# Fitting helices to a FixG immunoglobulin-like domain

How does a helical protein hold on to a surface made of threonine-rich strands, charged side chains and only a couple of aromatic rings? Burying polar groups costs them their water, so a binder has to repay that loss with close packing and well-placed partners.

The target here is a FixG C-terminal immunoglobulin-like domain-containing protein from Nitrososphaerota, and the binder is a 70-residue minibinder. All structures and binding outcomes below are computed, not measured.

Target sequence: MFGKKGLVFEKLKISNSKIDSDKFSTITLNLKNNEEKFDSITVITKTDDLNNQYLKIDKPSFQLPSLDFPNRNTGDHTITITPYNIPLNKMTFKITVEVFANNKLKSVLRKEFDLNVLKKPENKKT

Starting binder: NNLSFDELVAEAERVIGGNASSSEITSVMAQVQAYLERTKDPGERERLEELQPRLAKKYIEKGRADEAAQ

Folding the sequences together gives this model.
Amino acid sequence: MFGKKGLVFEKLKISNSKIDSDKFSTITLNLKNNEEKFDSITVITKTDDLNNQYLKIDKPSFQLPSLDFPNRNTGDHTITITPYNIPLNKMTFKITVEVFANNKLKSVLRKEFDLNVLKKPENKKT
Amino acid sequence: NNLSFDELVAEAERVIGGNASSSEITSVMAQVQAYLERTKDPGERERLEELQPRLAKKYIEKGRADEAAQ
């Protein structure tokens, strides 16, 4: 019996870890099971409480299709992260992606990204 | 959805200039980012990179308008 149990990120990437404040970034994920079944798969994406007012996350919580057979995957799913009202010339956001499955309270997968945002200077003429 | 470059630009301009839902805007934003990851054409890159801040602005404005309507 050689199969791994559990759930893994087959794909997990952020498109741009450094952006201007007028741009956006995307996280792409794809989950794969080995032999264990996973249902009620929920993905939570968040940033720290202090800074959550400066990011718009399009899908902060969403469900994925069940993985009912060995060695299946969910396909690619994207989360779009858009900064706004950035109060500093440079801010770093910690983005946490957590995955829950099988109605368990503890996450089965967790990953953190840093997103660096540079405030674009306003072109004001005197 | 695997839109051609011309179709993607047309869709982006539509959502920027019109009545698109927040989910339509983010769908286009994701497709623009995906296209940028695969294109080797500098003209396509320049055009899509110009659209990105306009899409981001529209998405924020739509979110604020929707909150105000609640």
């Amino acid at each position: 019996m050689f199969g791994k149990k559990g759930l893994v990120f087959e794909k997990l990437k952020i498109s741009n870890s450094k952006i201007d404040s007028d741009k956006f970034s995307t996280i792409t994920l794809n989950l794969k099971n080995n032999e264990e079944k996973f249902d009620s798969i929920t993905v939570i994406t968040k940033t720290d409480d202090l800074n959550n007012q400066y990011l718009k996350i399009d899908k902060p919580s969403f469900q994925l299709p069940s993985l009912d057979f060995p060695n299946r995957n969910t396909g690619d799913h994207t989360i779009t992260i858009t900064p706004y009202n950035i109060p500093l010339n440079k801010m770093t956001f910690k983005i946490t992606v957590e995955v829950f499955a099988n109605n368990k309270l503890k996450s089965v997968l967790r990953k953190e990204f840093d997103l660096n945002v540079l405030k674009k200077p306003e072109n004001k003429k005197t | 959805n695997n839109l051609s470059f011309d179709e993607l630009v047309a869709e982006a301009e539509r959502v920027i200039g019109g009545n698109a839902s927040s989910s339509e805007i983010t769908s286009v934003m994701a497709q623009v980012q995906a296209y940028l990851e695969r294109t080797k054409d500098p003209g396509e890159r320049e055009r899509l990179e110009e659209l990105q801040p306009r899409l981001a602005k529209k998405y924020i404005e739509k979110g604020r308008a929707d909150e105000a309507a609640q």

Each design edits the parent sequence, meaning the best so far, and is compared with it. Binder residues go by position, while names such as F24 always refer to the target.

## The two helices facing the target

Do T to N at position 26, M to S at 29 and I to H at 60 improve recognition of the target? In helix 2, the threonine rests on D58 and the methionine on F24 and T80; in helix 3, the isoleucine meets K56, T82 and Y84. No, predicted recognition worsens, with no reliable pose. Trading nonpolar surface for polar groups may weaken the packing.

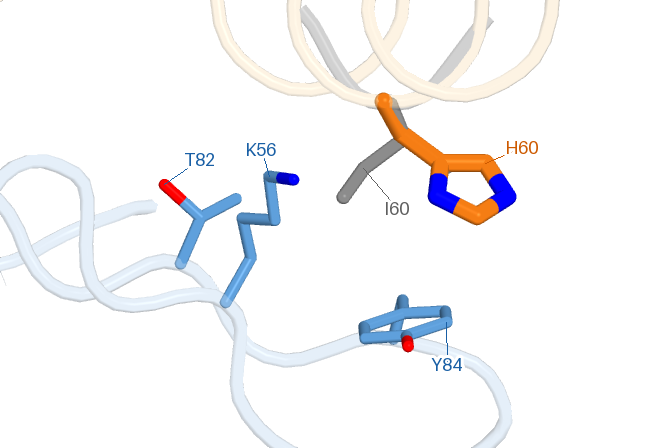
I to H at position 60 on the parent's pose near K56, T82 and Y84, with the old side chain gray, the new one orange and target residues blue. Each close-up shows one of several predicted models, with close polar atoms joined by dashes; a bond that most other predictions lack is treated as absent in the text.

Do Q to V at position 33, E to M at 37, P to V at 53 and A to V at 56 make a weaker or stronger partner? The glutamine touches S15 and T26 and hydrogen-bonds to N16, the glutamate pairs with K13, the proline meets D22 and K23, and the alanine grazes D22, K23, F24 and T82. Weaker, the prediction says, and the placement is uncertain. Valine and methionine cannot supply that hydrogen bond and salt bridge, which may matter.

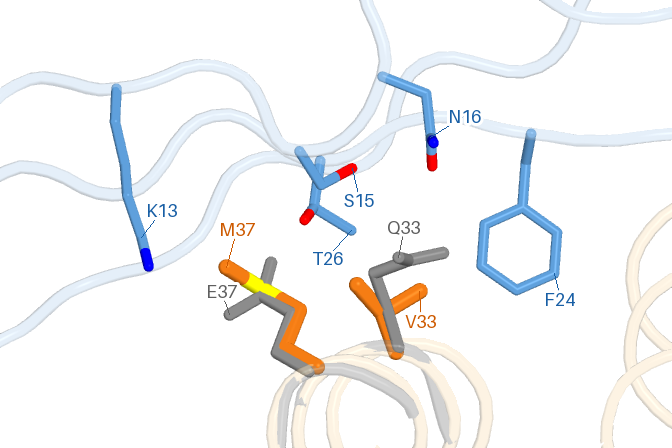
Q to V at position 33 and E to M at 37, overlaid near K13, S15 and N16.

Do Q to N at position 33, Q to L at 52, P to S at 53 and R to E at 64 reduce binding? These positions contact S15, N16 and T26; K23 and F24; D22 and K23; and N85, respectively. Yes, predicted binding falls, leaving no trustworthy pose. The shorter asparagine may miss N16, though any of the four could be responsible.

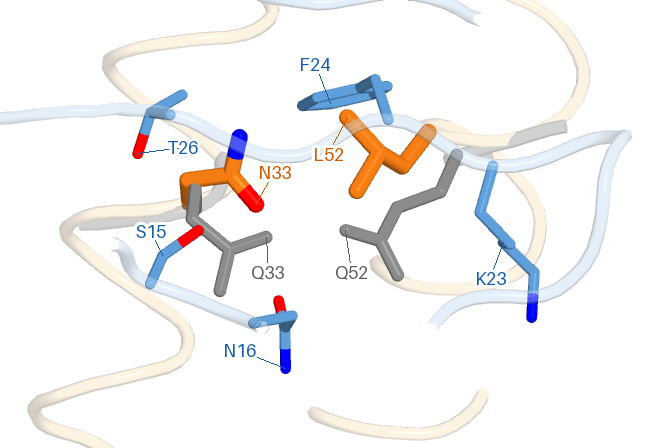
Q to N at position 33 and Q to L at 52, overlaid near N16, K23 and F24.

## Helix 3 and its neighbors

Would K to R at position 62, where the lysine has no steady target contact, tighten or loosen the grip? Tighten it, in the model, and this becomes the parent sequence. The arginine makes no steady contact either, but position 33 gains hydrogen bonds to S15 and the F24 backbone. The effect seems indirect, and the contacts do not reveal its route.

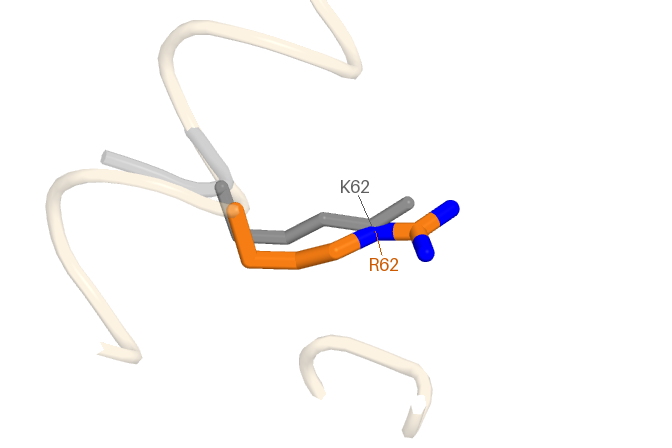
K to R at position 62, with no target residue close enough to draw.

What follows from E to D at position 37, L to F at 55, I to R at 60 and R to L at 64? The glutamate pairs with K13, the leucine brushes F24, the isoleucine sits against K56, T82 and Y84, and the arginine now only skims N85. Predicted binding becomes much weaker, without a convincing pose. Aspartate may fall short of K13, and arginine at 60 may repel K56.

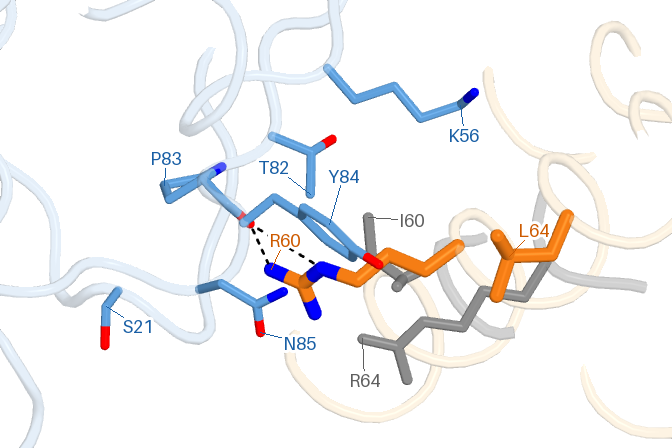
I to R at position 60 and R to L at 64, near K56, Y84 and N85.

Do A to I at position 56, G to A at 63 and R to Q at 64 improve recognition? All three make only glancing contact: the alanine with D22, K23, F24 and T82, the glycine with the target's K56, and the arginine with N85. No, predicted recognition worsens sharply and the pose is unresolved. Light contact need not mean spare room, and isoleucine may crowd the loop.

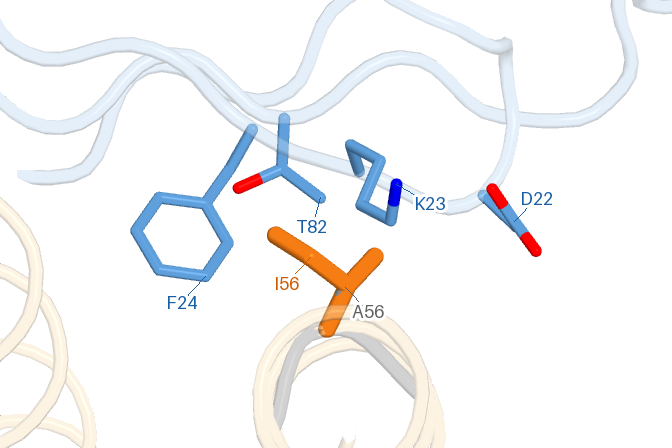
A to I at position 56, overlaid near D22, K23, F24 and T82.

## Around the F24 loop

Is the design with E to L at position 37, Q to Y at 52, P to N at 53 and A to F at 56 a weaker or stronger partner? The first residue pairs with K13, and the others line the loop from D22 to F24. Much weaker, it appears from the model, which cannot place it reliably. Leucine forfeits the charge pair, and two new rings may overfill the space by the loop.

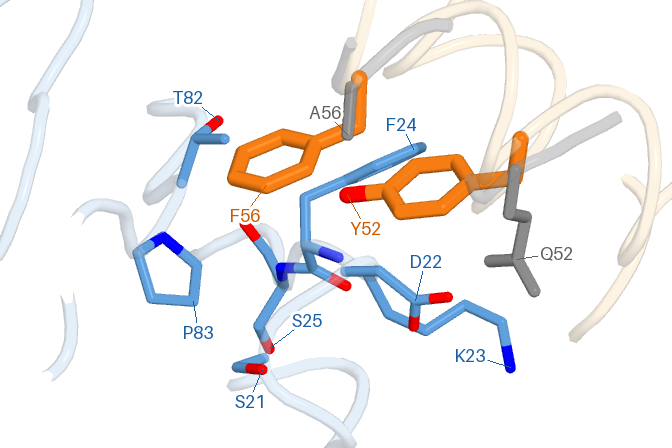
A to F at position 56 and Q to Y at 52, overlaid near D22, K23 and F24.

Do Q to F at position 33, L to R at 55 and I to V at 60 reduce binding? The glutamine hydrogen-bonds to S15, N16 and the F24 backbone, the leucine grazes F24, and the isoleucine contacts K56, T82 and Y84. Yes, predicted binding drops steeply, and no dependable pose emerges. One plausible cost is that phenylalanine cannot form those hydrogen bonds.

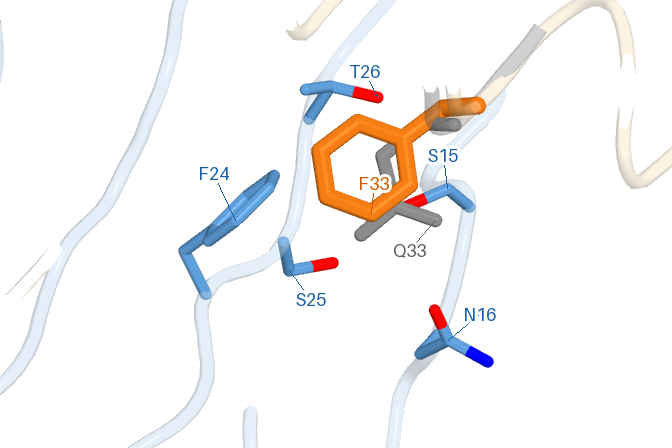
Q to F at position 33, overlaid near S15, N16 and F24.

Would T to Q at position 26, M to R at 29, G to R at 63 and R to K at 64 tighten or loosen the grip? The threonine touches D58 and T80, the methionine F24 and T80, and the other two skim K56 and N85. Loosen it greatly, by prediction, leaving the pose in doubt. Arginine may be awkward both against the F24 ring and beside the positive K56.

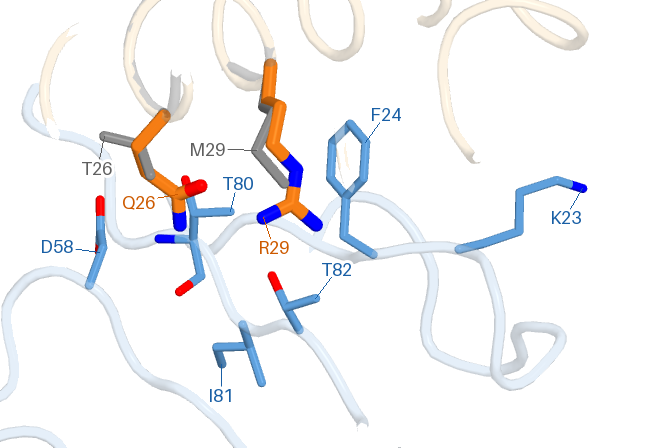
T to Q at position 26 and M to R at 29, overlaid near F24, D58 and T80.

## From the loop to K56 and D58

What do Q to N at position 33, Q to H at 52, Y to F at 59 and R to K at 64 do to binding? The glutamines flank F24, the first also bonding to S15 and N16; the tyrosine lies on K56, D58 and T82; the arginine brushes N85. Predicted binding becomes far weaker, with no settled pose. Shortening position 33 is again a suspect, though it is never tested alone.

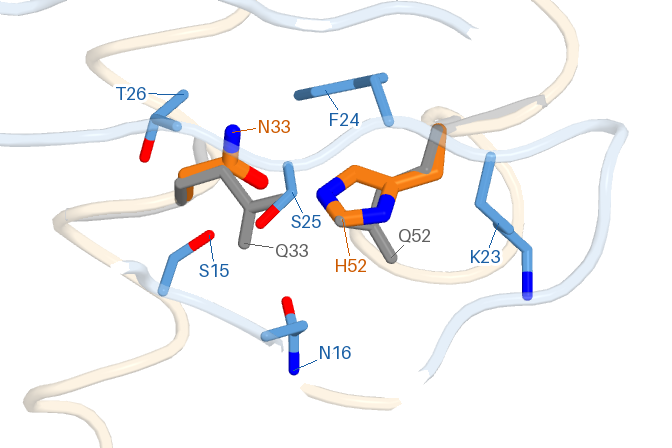
Q to N at position 33 and Q to H at 52, overlaid near N16, K23 and F24.

Do A to V at position 30, A to S at 56 and Y to F at 59 improve recognition? The first alanine touches T78, the second grazes the F24 loop and T82, and the tyrosine covers K56, D58 and T82. Yes, predicted recognition improves greatly, and all three enter the parent sequence. Valine and phenylalanine keep those contacts, while serine hydrogen-bonds to the backbone of D22 and K23. Position 33 loses its bonds to S15 and F24. A small hydroxyl plausibly suits the loop better than bulk, but the edits share the credit.

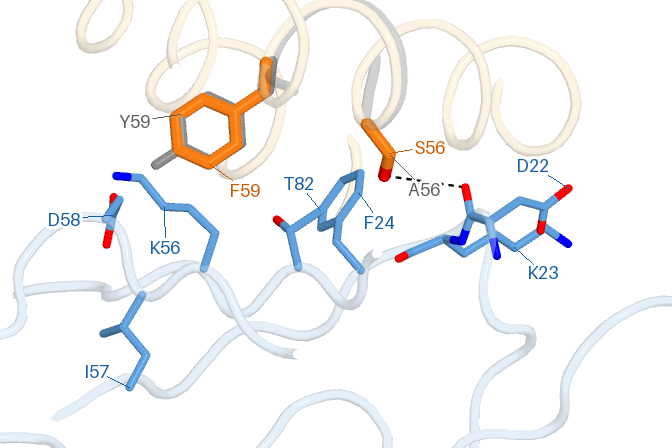
Y to F at position 59 and A to S at 56, near D22, K23, K56 and D58.

Do T to I at position 26, M to F at 29, E to N at 49 and P to E at 53 make a weaker or stronger partner? The first two contact D58, T80 and F24, the glutamate brushes K23, and the proline rests on D22 and K23. Far weaker, the model suggests, with no credible pose. A rigid ring may fit less well than flexible methionine, and glutamate at 53 may repel D22.

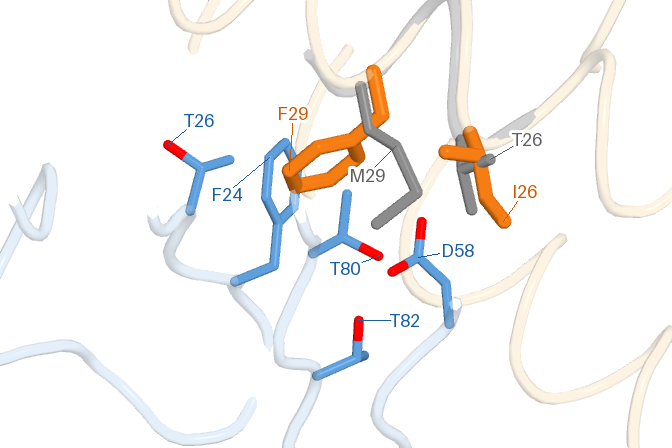
T to I at position 26 and M to F at 29, overlaid near F24, D58 and T80.

## The K56, T82 and Y84 patch

Do L to Q at position 55, F to Y at 59 and I to R at 60 reduce binding? The leucine has no steady contact, while the other two share K56 and T82, extending to D58 and Y84 respectively. Yes, predicted binding falls heavily and the placement is unclear. Earlier parents accommodate tyrosine, so arginine beside K56 seems the likelier problem.

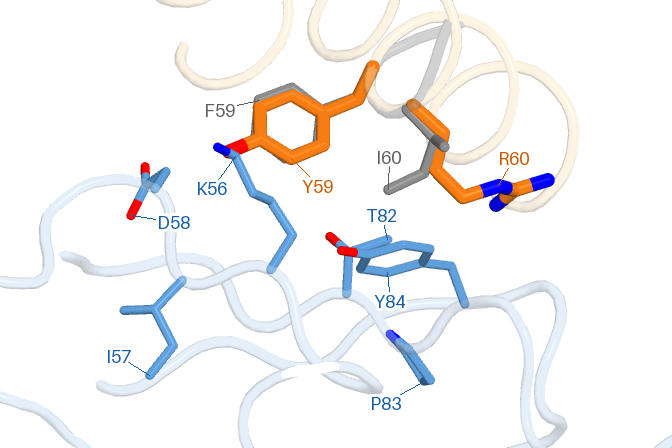
I to R at position 60 and F to Y at 59, overlaid near K56, D58 and Y84.

Would I to L at position 60 alone, replacing the side chain against K56, T82 and Y84, tighten or loosen the grip? Loosen it considerably, in the prediction, which yields no firm pose. The two residues differ only in branching, so shape may matter in this particular parent.

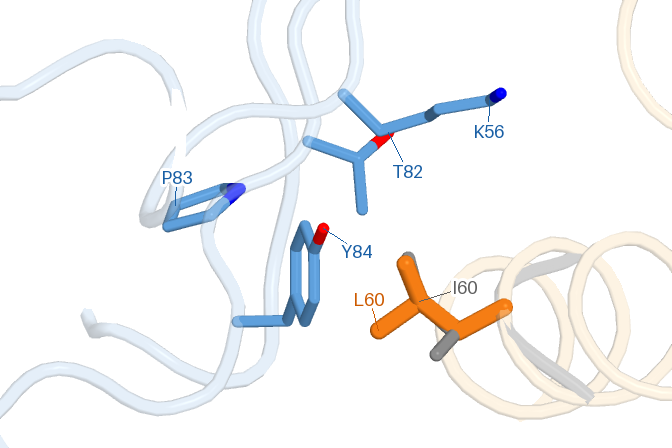
I to L at position 60, overlaid near K56, T82 and Y84.

What happens when I to L at position 60 comes with Y to R at 35, E to A at 61 and G to S at 63? Only the isoleucine has steady contacts, again with K56, T82 and Y84. Predicted binding becomes stronger, and all four are carried forward. Leucine occupies the same patch, serine hydrogen-bonds to K56, and the unedited glutamate at 67 gains a salt bridge to that lysine. Positions 35 and 61 still make no steady contact. Leucine's effect evidently depends on its companions, perhaps through the new bonds to K56.

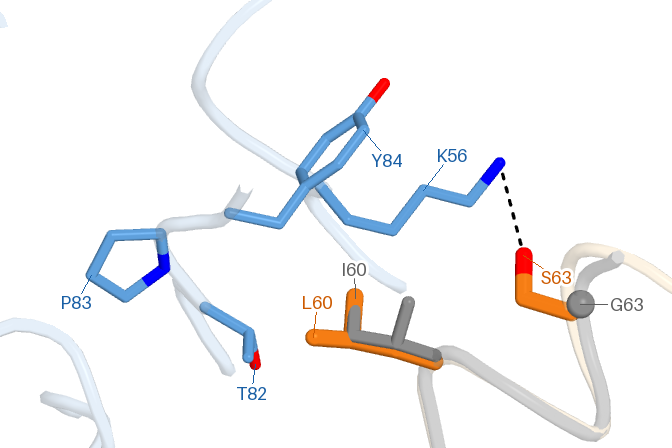
I to L at position 60 and G to S at 63, near K56, T82 and Y84.

## Helix 2 on the threonine strands

Does V to F at position 30, where valine rests on T78, improve recognition? No, predicted recognition worsens. The ring reaches both T78 and the target's T26, and position 29 gains contact with T80, but position 33 loses its packing on T26. The larger side chain may displace its neighbor.

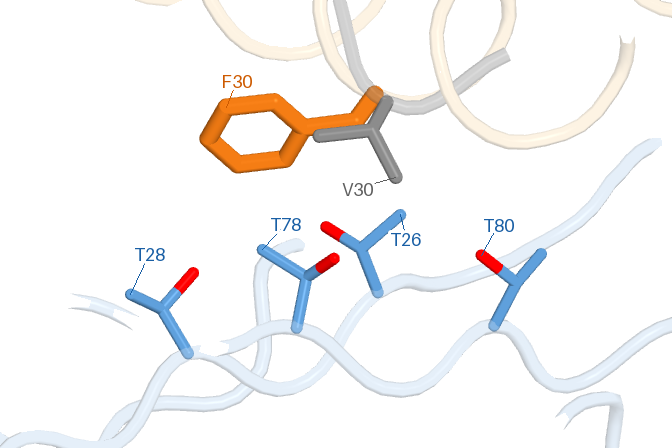
V to F at position 30, near the target's T26, T28, T78 and T80.

Do M to F at position 29, V to A at 30 and Q to R at 52 make a weaker or stronger partner? The methionine touches F24, the valine T78, and the glutamine K23 and F24. Much weaker, as modelled, with no assured pose. Arginine may repel K23, and phenylalanine may crowd F24.

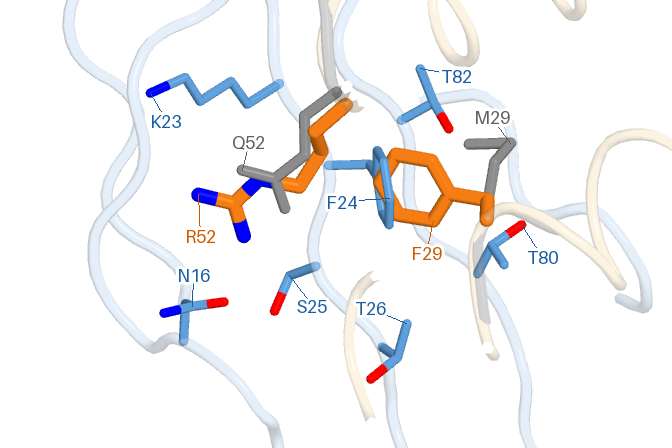
M to F at position 29 and Q to R at 52, overlaid near K23, F24 and T80.

## What this target wants

The best design is the parent sequence carrying serine at 63. It is predicted to bind far better than the start, with a confidently modelled interface.

Final binder: NNLSFDELVAEAERVIGGNASSSEITSVMVQVQARLERTKDPGERERLEELQPRLSKKFLARSRADEAAQ

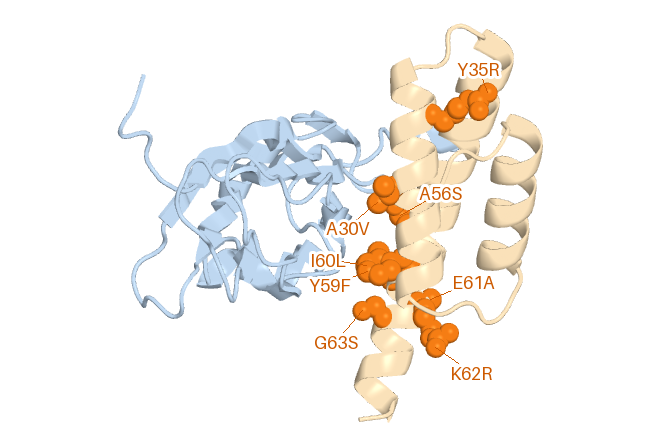
The final complex, with the target pale blue, the binder pale orange and side chains that differ from the start as orange spheres.

On helix 2, the predictions favor threonine at 26 against D58 and T80, methionine at 29 on F24, a compact valine at 30 on T78, glutamine at 33 against S15 and T26, and glutamate at 37 to pair with K13.

On helix 3, they favor glutamine at 52 and proline at 53 along the F24 loop, with a small hydrogen-bonding serine at 56 for the D22 backbone. Phenylalanine at 59 and leucine at 60 cover K56 and T82, the leucine being favored only with its companion edits. Serine at 63 and glutamate at 67 give K56 polar partners, and arginine at 62 seems to help indirectly.

The predictions disfavor a ring at 30 and, less certainly because those edits come in groups, bulk at 29 or 56, positive charge beside the target's lysines, and replacing the residues at 33 and 37.